Student: The target is a DUF2007 domain-containing protein from unclassified Bacillota, possibly just one domain of it: MFYCENCYLLNEENTCAFCGSRLTRGPKMDDYCFIGNKCSPWAEMYHGILKDDHIPVIIRQWSPRTAAYTGEVGTRTDFFVPYSELDHARQLEQALMDSSFEQPD

The starting binder is a nanobody, numbered sequentially along its chain: QVQLVESGGGLVQPGGSLRLSCAASGSIARIYEMGWYRQAPGEQRESVASMRSYGDTSYADSVKGRFTISRDNAKNTVALQMNSLKPEDTAVYYCHAFRIWGELGAEYWGQGTQVTVSS

In silico complex, binder last:
């Protein structure tokens, strides 16, 4: 398992699948890992859940398009957590998805 | 401790093209996002284009189809190809970068390069 410092990603091989950088080390417990993005309202809900569980989290918001008149359109929130919290953050994500997914008819 | 240096600004006629370039130097590990903002006199700074390490891009609607952002993650450089320039594109263009440093998100700004579109 290797860690790409440029992409904040774990890779099984020593070359980052995204940026092509040669990877020389594995992840450290305090390396921040990108765990995906979410749109509203799941972005705000997930962020709150992580903070309530005291998981260190850094977010970065961006939009594929920004309109000068109407502001941000389709805002996405990228989430980064330390490698030490990665499994925990994934469990909380799954719990959010399960609770948001009402049983269909 | 990231320094961003822009180049490529100047005076151009409407319909013309310019290519802006930005290089990051100093402690440049872990730069996740690089991009361009602009500010015209009396206006707020606005996002023009940005690119994340995964290649996802953002463009202001006013420049989409005319401007193209590109990035060399290994060299931590970003460029903005600006085609079909209009007088309303006149502004100071700032290079911008974002990374995680320690346990904080950090943003860095260049000094800016002037782009003037006038006949």
């Amino acid at each position: 398992m290797f860690y790409c410092e440029n992409c904040y990603l774990l890779n099984e091989e020593n070359t980052c699948a995204f940026c092509g950088s040669r990877l020389t080390r594995g992840p450290k417990m305090d390396d921040y890992c990108f765990i995906g993005n979410k749109c509203s309202p799941w972005a705000e809900m997930y962020h709150g859940i992580l903070k309530d569980d005291h998981i260190p989290v850094i977010i970065r918001q961006w939009s594929p398009r920004t309109a000068a008149y109407t502001g941000e359109v389709g805002t996405r929130t990228d989430f980064f957590v330390p490698y030490s919290e990665l499994d925990h953050a994934r469990q909380l994500e799954q719990a959010l998805m399960d609770s948001s997914f009402e049983q269909p008819d | 401790q990231v320094q961003l240096v822009e180049s490529g600004g100047g005076l151009v006629q409407p319909g013309g093209s310019l290519r802006l370039s930005c290089a990051a130097s100093g402690s440049i590990a872990r730069i996740y996002e690089m991009g361009w903002y602009r500010q015209a006199p009396g206006e707020q700074r606005e996002s023009v284009a940005s690119m994340r390490s995964y290649g996802d891009t953002s463009y202001a609607d006013s420049v989409k189809g005319r401007f193209t952002i590109s990035r060399d993650n290994a060299k931590n450089t970003v460029a903005l190809q600006m085609n079909s320039l209009k007088p309303e594109d006149t502004a100071v263009y700032y290079c911008h970068a974002f990374r995680i440093w320690g346990e904080l998100g950090a943003e860095y700004w260049g000094q800016g390069t002037q782009v003037t579109v006038s006949s």

Tutor: All the structures and binding changes here are a computational model's predictions, not observations.

Student: How does S53Y affect the binder's predicted binding strength?

Tutor: It falls sharply. In CDR2, S53 hydrogen-bonds to the backbone of the target's N6 and rests against its C7. With tyrosine, the model finds no convincing way to dock the binder. A large ring probably cannot fit where serine approaches the backbone so closely.

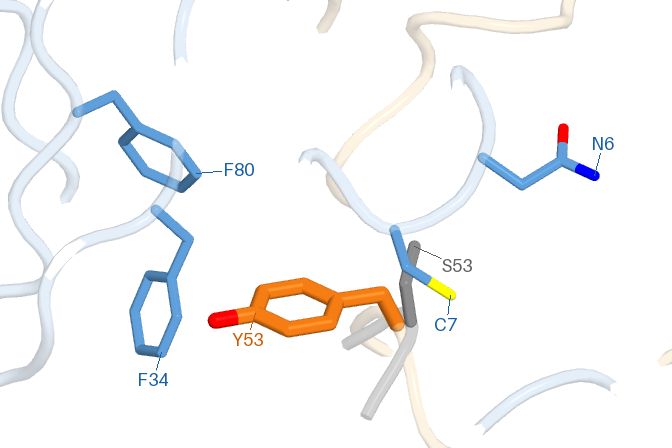
S53Y beside the target's N6, C7, F34 and F80, with the old side chain gray, the new one orange and target residues blue. Throughout, dashed lines are the polar contacts of just the one model drawn; only those that persist from model to model count as bonds in the text.

Student: What outcome is expected for S53D?

Tutor: Likely much worse than the reference, which is still the starting design. Again there is no reliable pose. Aspartate is far smaller than tyrosine, so bulk may not be the only problem: it adds a charge and lacks the hydroxyl that lets serine donate a hydrogen bond.

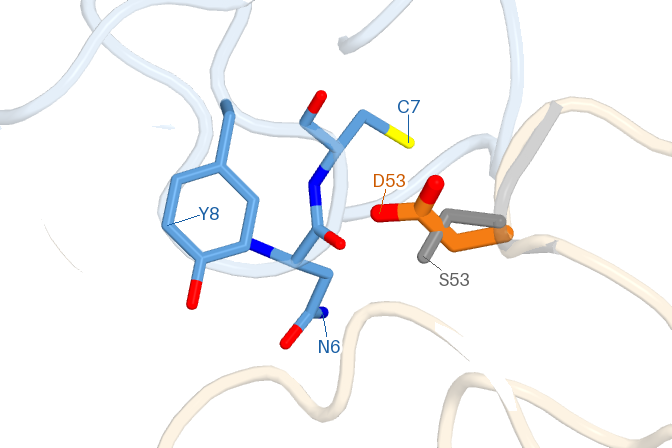
S53D laid onto the reference pose, with the target's N6, C7 and Y8.

Student: In the model, does the binder's Y32I tighten or loosen the complex?

Tutor: It loosens it greatly, leaving the placement uncertain. This CDR1 tyrosine lies against the target's Y8, D78 and F80 and hydrogen-bonds to D78. Isoleucine is hydrophobic, but offers neither a flat ring nor a polar tip, and either could matter.

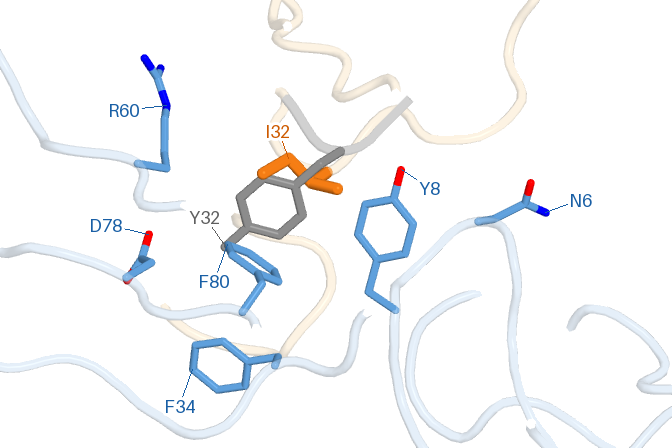
Binder Y32I among the target's Y8, D78 and F80.

Student: What affinity change is expected for E103D?

Tutor: An increase, and this variant becomes the reference. In CDR3, E103 only grazes the target's Y32 and I58. D103 settles against that tyrosine and hydrogen-bonds to it. The charge is the same, so the shorter side chain presumably positions its carboxylate better.

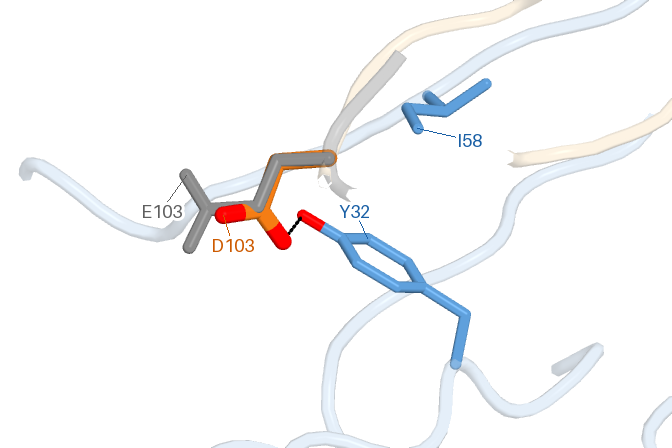
E103D next to the target's Y32 and I58.

Student: What do R52Y and I100Y together do to modelled binding?

Tutor: They weaken it greatly, and no dependable pose emerges. R52 in CDR2 lies against the target's W62. I100 in CDR3 nestles among the target's Y8, Y32, I58 and F80, with a backbone hydrogen bond to Y8. Tyrosine might crowd that cluster, but the two substitutions cannot be judged separately here.

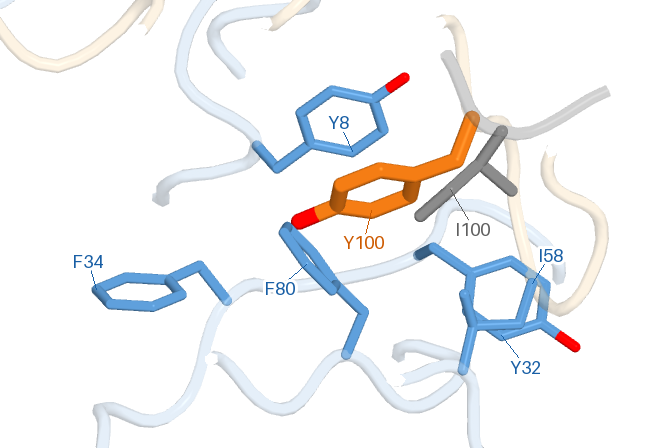
I100Y laid onto the reference pose, with the target's Y8, Y32, I58 and F80.

Student: How is F98L expected to compare with the reference?

Tutor: Likely severely impaired. F98 in CDR3 rests on the target's R60, and the leucine variant cannot be placed with confidence. An aromatic face suits arginine's flat, charged end, and leucine probably gives up that advantage.

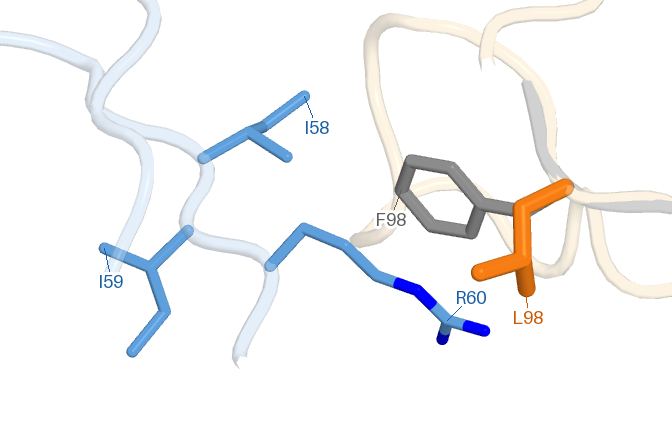
F98L laid onto the reference pose, with the target's I58, I59 and R60.

Student: Does D103L make the modelled complex tighter or looser?

Tutor: Much looser, with no trustworthy arrangement. Leucine is close to aspartate in shape, but its side chain cannot hydrogen-bond to the target's Y32. Glutamate was tolerated without that bond, so losing the polarity or charge may matter too.

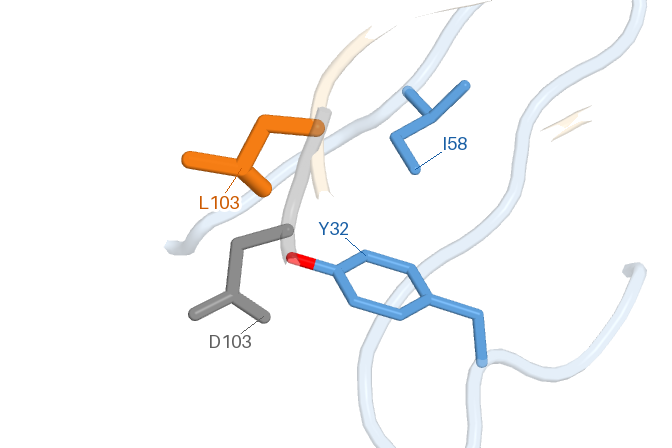
D103L beside the target's Y32 and I58.

Student: What is the predicted affinity change for I100F alone?

Tutor: A large decrease, and the docking becomes uncertain. Phenylalanine might seem a natural partner for the target's Y8, Y32 and F80, but the space among them probably suits a compact, branched side chain better than a rigid ring.

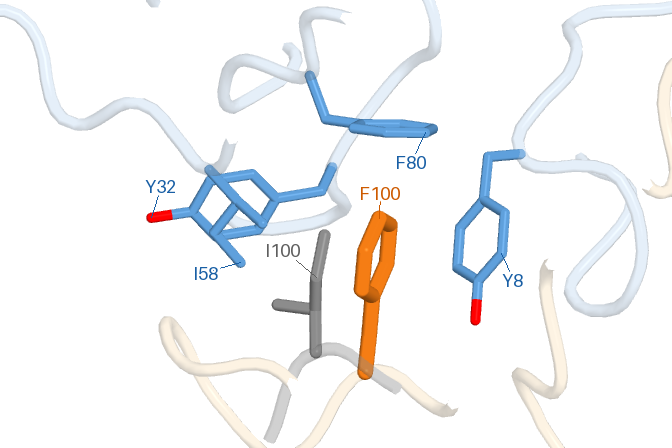
I100F among the target's Y8, Y32, I58 and F80.

Student: What is the computed impact of R52Y with S58Y?

Tutor: Binding strength drops steeply. In the reference, R52 meets the target's W62, while S58, also in CDR2, hydrogen-bonds to the backbone of the target's S63. The variant has no clear pose. Both variants containing R52Y fare badly, which casts suspicion on it, but neither isolates it.

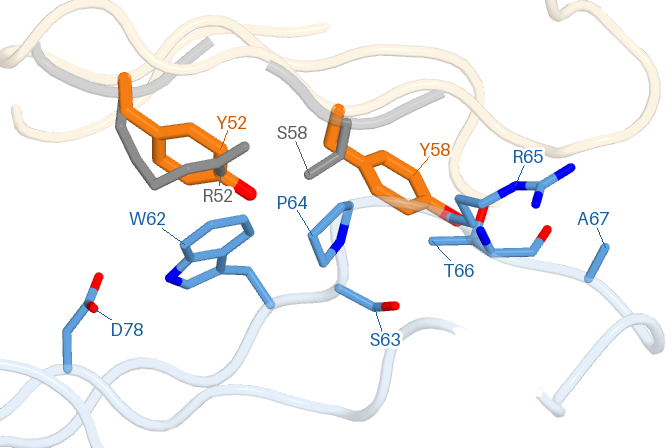
R52Y and S58Y laid onto the reference pose, with the target's W62, S63, P64 and R65.

Student: What is the expected outcome of S53L with I100V?

Tutor: Likely far below the reference, without a credible pose. Leucine removes the hydroxyl near the target's N6, while valine leaves one carbon fewer to fill the cluster around its Y8 and F80. The other replacements of S53 suggest that S53L could be enough, so valine's own effect remains unknown.

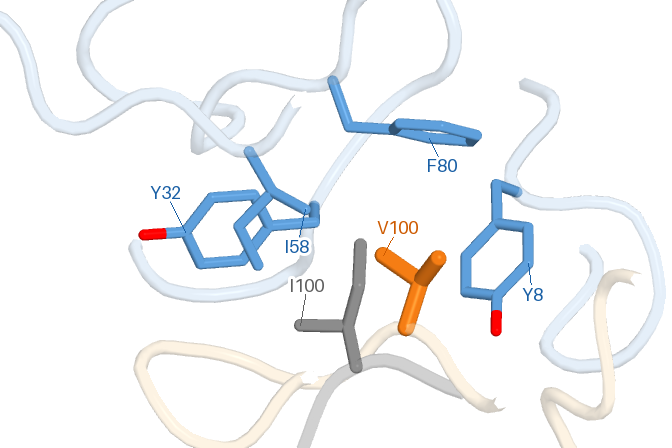
I100V with the target's Y8, Y32, I58 and F80.

Student: Does the binder's Y32Q tighten or loosen the predicted complex?

Tutor: It loosens it a great deal, and the model cannot settle on a placement. Glutamine could in principle hydrogen-bond to the target's D78, but has no ring to lay against its Y8 and F80. Taken with isoleucine, this suggests that neither polarity nor hydrophobicity alone replaces tyrosine.

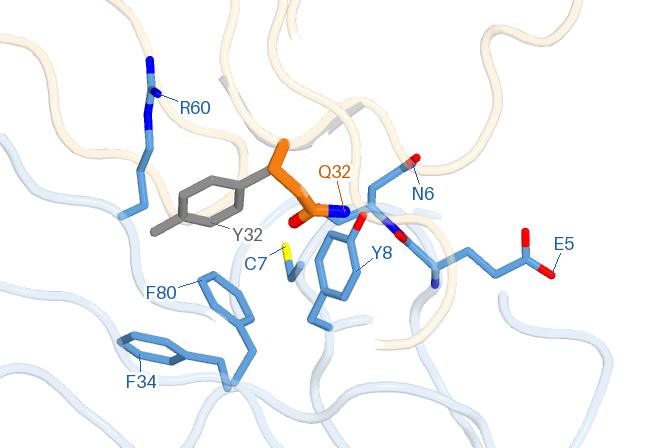
Binder Y32Q laid onto the reference pose, with the target's Y8, F34, R60 and F80.

Student: What affinity change is expected from I100F with D103E?

Tutor: A large decrease, again with an uncertain pose. This puts a ring into the hydrophobic cluster and restores the glutamate that hardly reached the target's Y32. Each substitution is unfavorable on its own, and combining them brings no rescue.

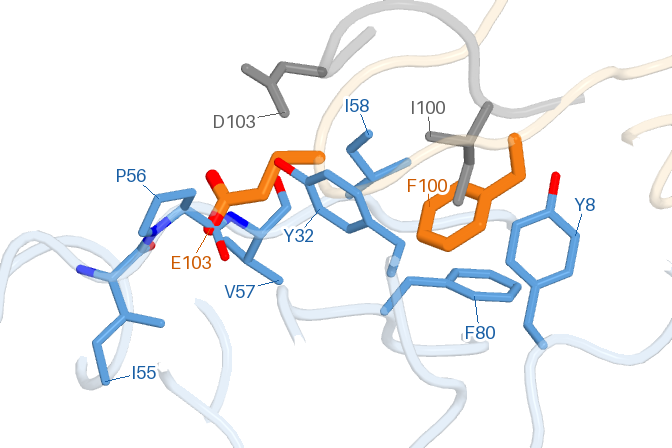
I100F and D103E laid onto the reference pose, with the target's Y8, Y32, I58 and F80.

Student: How does D56S affect predicted binding strength?

Tutor: It falls a long way, and no reliable complex emerges. D56 in CDR2 only brushes the target's W62, so its contacts do not explain the loss. It might help shape the loop, but that is a guess.

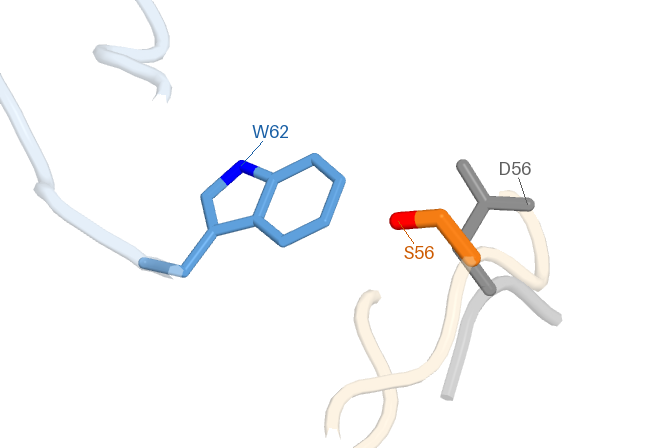
D56S near the target's W62.

Student: How are Y54F and F98W together expected to compare with the reference?

Tutor: Likely improved, and both carry forward into the new reference. In CDR2, F54 keeps the tyrosine's contacts with the target's C7, L9, F18 and F34, but loses its hydrogen bond to the C7 backbone. W98 still covers the target's R60 and now reaches its I58 and F80 too.

Elsewhere, the binder's D61 loses a salt bridge to the target's R65, and D103 no longer lies snugly against the target's Y32. The broader tryptophan ring is a plausible source of the gain, as is a less polar residue at 54, but neither can be credited alone.

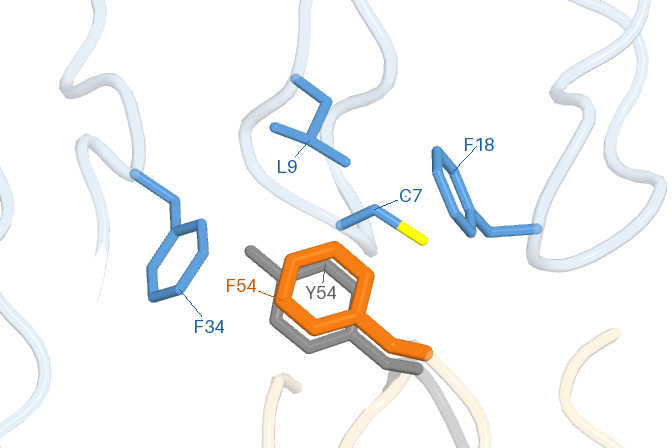
Y54F with the target's C7, L9, F18 and F34.

Student: In the model, does S58Y by itself tighten or loosen this complex?

Tutor: Neither to any real extent, so the reference stays. S58 touches the target's W62 and hydrogen-bonds to the backbone of its S63. Y58 keeps contact with W62 and adds the neighboring P64, but loses the bond. The gain and loss may roughly cancel.

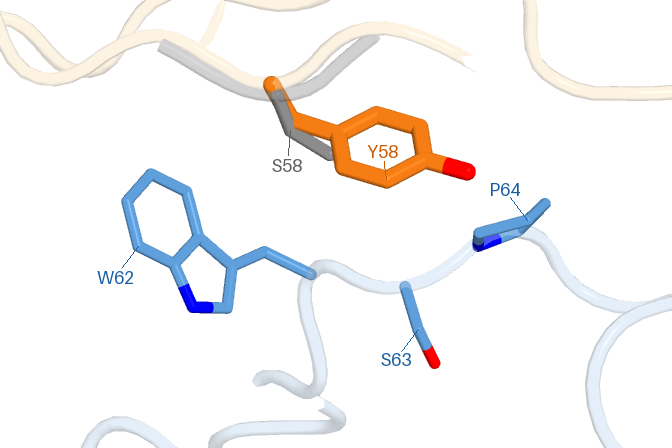
S58Y beside the target's W62, S63 and P64.

Student: What affinity change is predicted for R30E?

Tutor: A decrease. R30 in CDR1 touches the target's E5 and forms a salt bridge with its D31, although it also sits near the positive R25. Glutamate keeps the backbone hydrogen bond to the target's Y8, but loses the salt bridge and puts a negative charge near E5. The two acidic neighbors seem to outweigh R25.

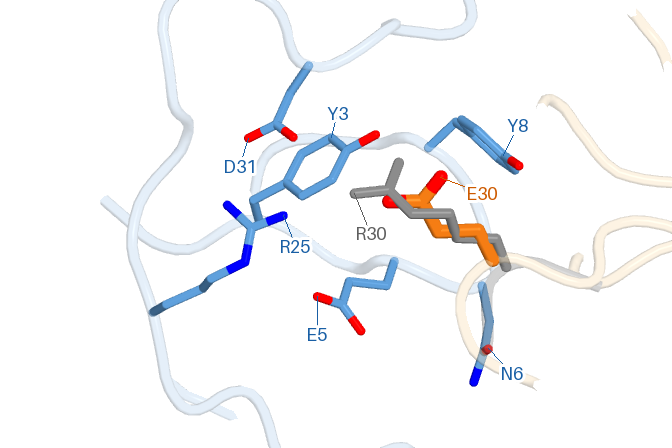
R30E with the target's E5, Y8, R25 and D31.

Student: What does F54L do to computed binding strength?

Tutor: It increases, and this variant becomes the reference. Leucine touches the same target residues, C7, L9, F18 and F34, and the binder's framework residue K64 gains contact with the target's R65. With unchanged partners at 54, the cause is unclear. The patch evidently needs no ring, and a smaller, more flexible hydrophobic side chain may fit it better.

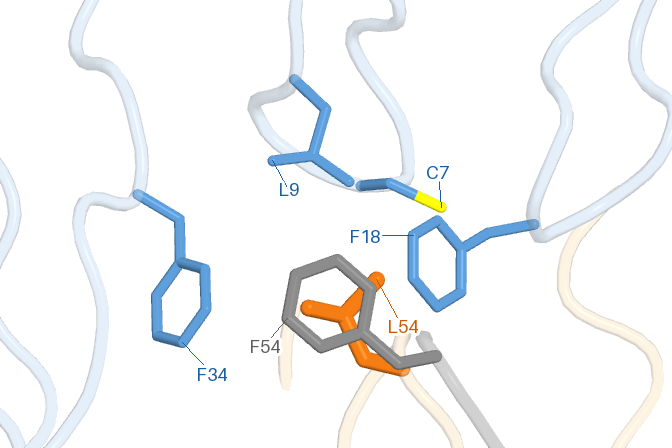
F54L against the target's C7, L9, F18 and F34.

Student: With L54 in place, what outcome is expected for S58Y?

Tutor: Likely impaired, so serine stays. Here S58 hydrogen-bonds to the backbone of the target's S63 and touches its P64. Y58 instead lies against W62 and S63, without the bond. The binder shifts, and its R30 and K64 lose their packing against the target's Y8 and R65, respectively. A substitution that was neutral beside F54 now carries a cost, perhaps because this pose accommodates the ring less easily.

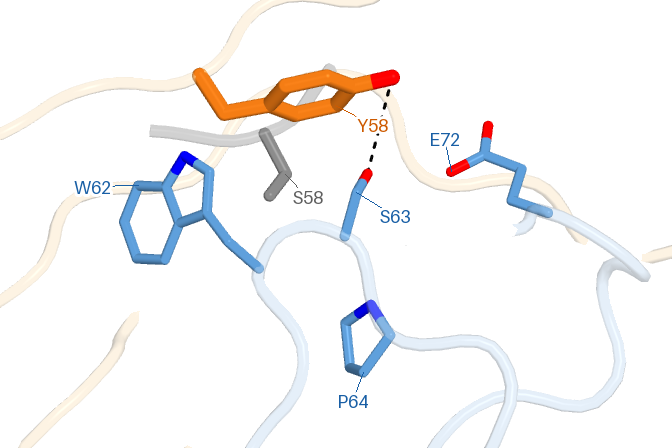
S58Y with the target's W62, S63, P64 and E72.

Student: Which design comes out best overall?

Tutor: The one carrying Y54L, F98W and E103D relative to the start. It is predicted to bind far better than the starting design, with a confidently modelled interface: QVQLVESGGGLVQPGGSLRLSCAASGSIARIYEMGWYRQAPGEQRESVASMRSLGDTSYADSVKGRFTISRDNAKNTVALQMNSLKPEDTAVYYCHAWRIWGDLGAEYWGQGTQVTVSS

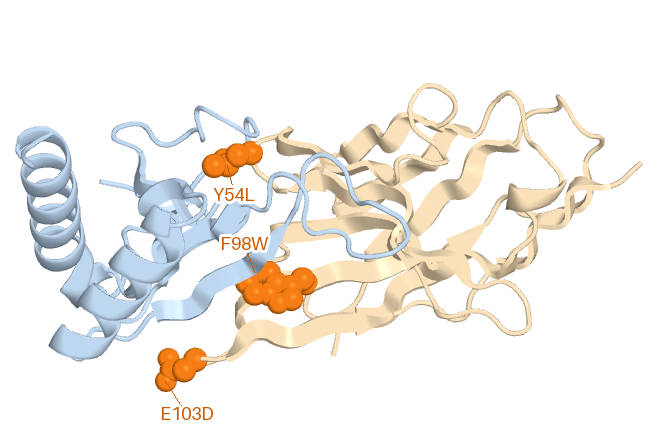
The whole final complex, with the target pale blue, the binder pale orange and side chains that differ from the start as orange spheres.

Student: So what does this target want from a binder?

Tutor: The predictions favor close hydrophobic packing supported by well-placed polar groups. Around the target's Y8, I58 and F80, they favor the binder's Y32, whose hydroxyl reaches the target's D78, and the compact I100. Position 98 appears to need an aromatic ring over the target's R60, with tryptophan in the best design. At 54, leucine suits the patch formed by the target's C7, L9, F18 and F34.

Among polar residues, they favor serine at 53 and 58 for bonds to the target's backbone, a short acidic side chain at 103 for the target's Y32, and arginine at 30 near its E5 and D31. D56 is worth keeping, although its role is unclear. The binder's E33 forms a salt bridge with the target's R60 and its R52 rests on W62, but neither is changed in isolation.

The predictions argue against bulk or negative charge at 53, phenylalanine at 100, losing the ring at 32 or 98, leucine at 103 and glutamate at 30. Tyrosine at 58 is neutral at best, so a larger side chain helps only where the surface can use it.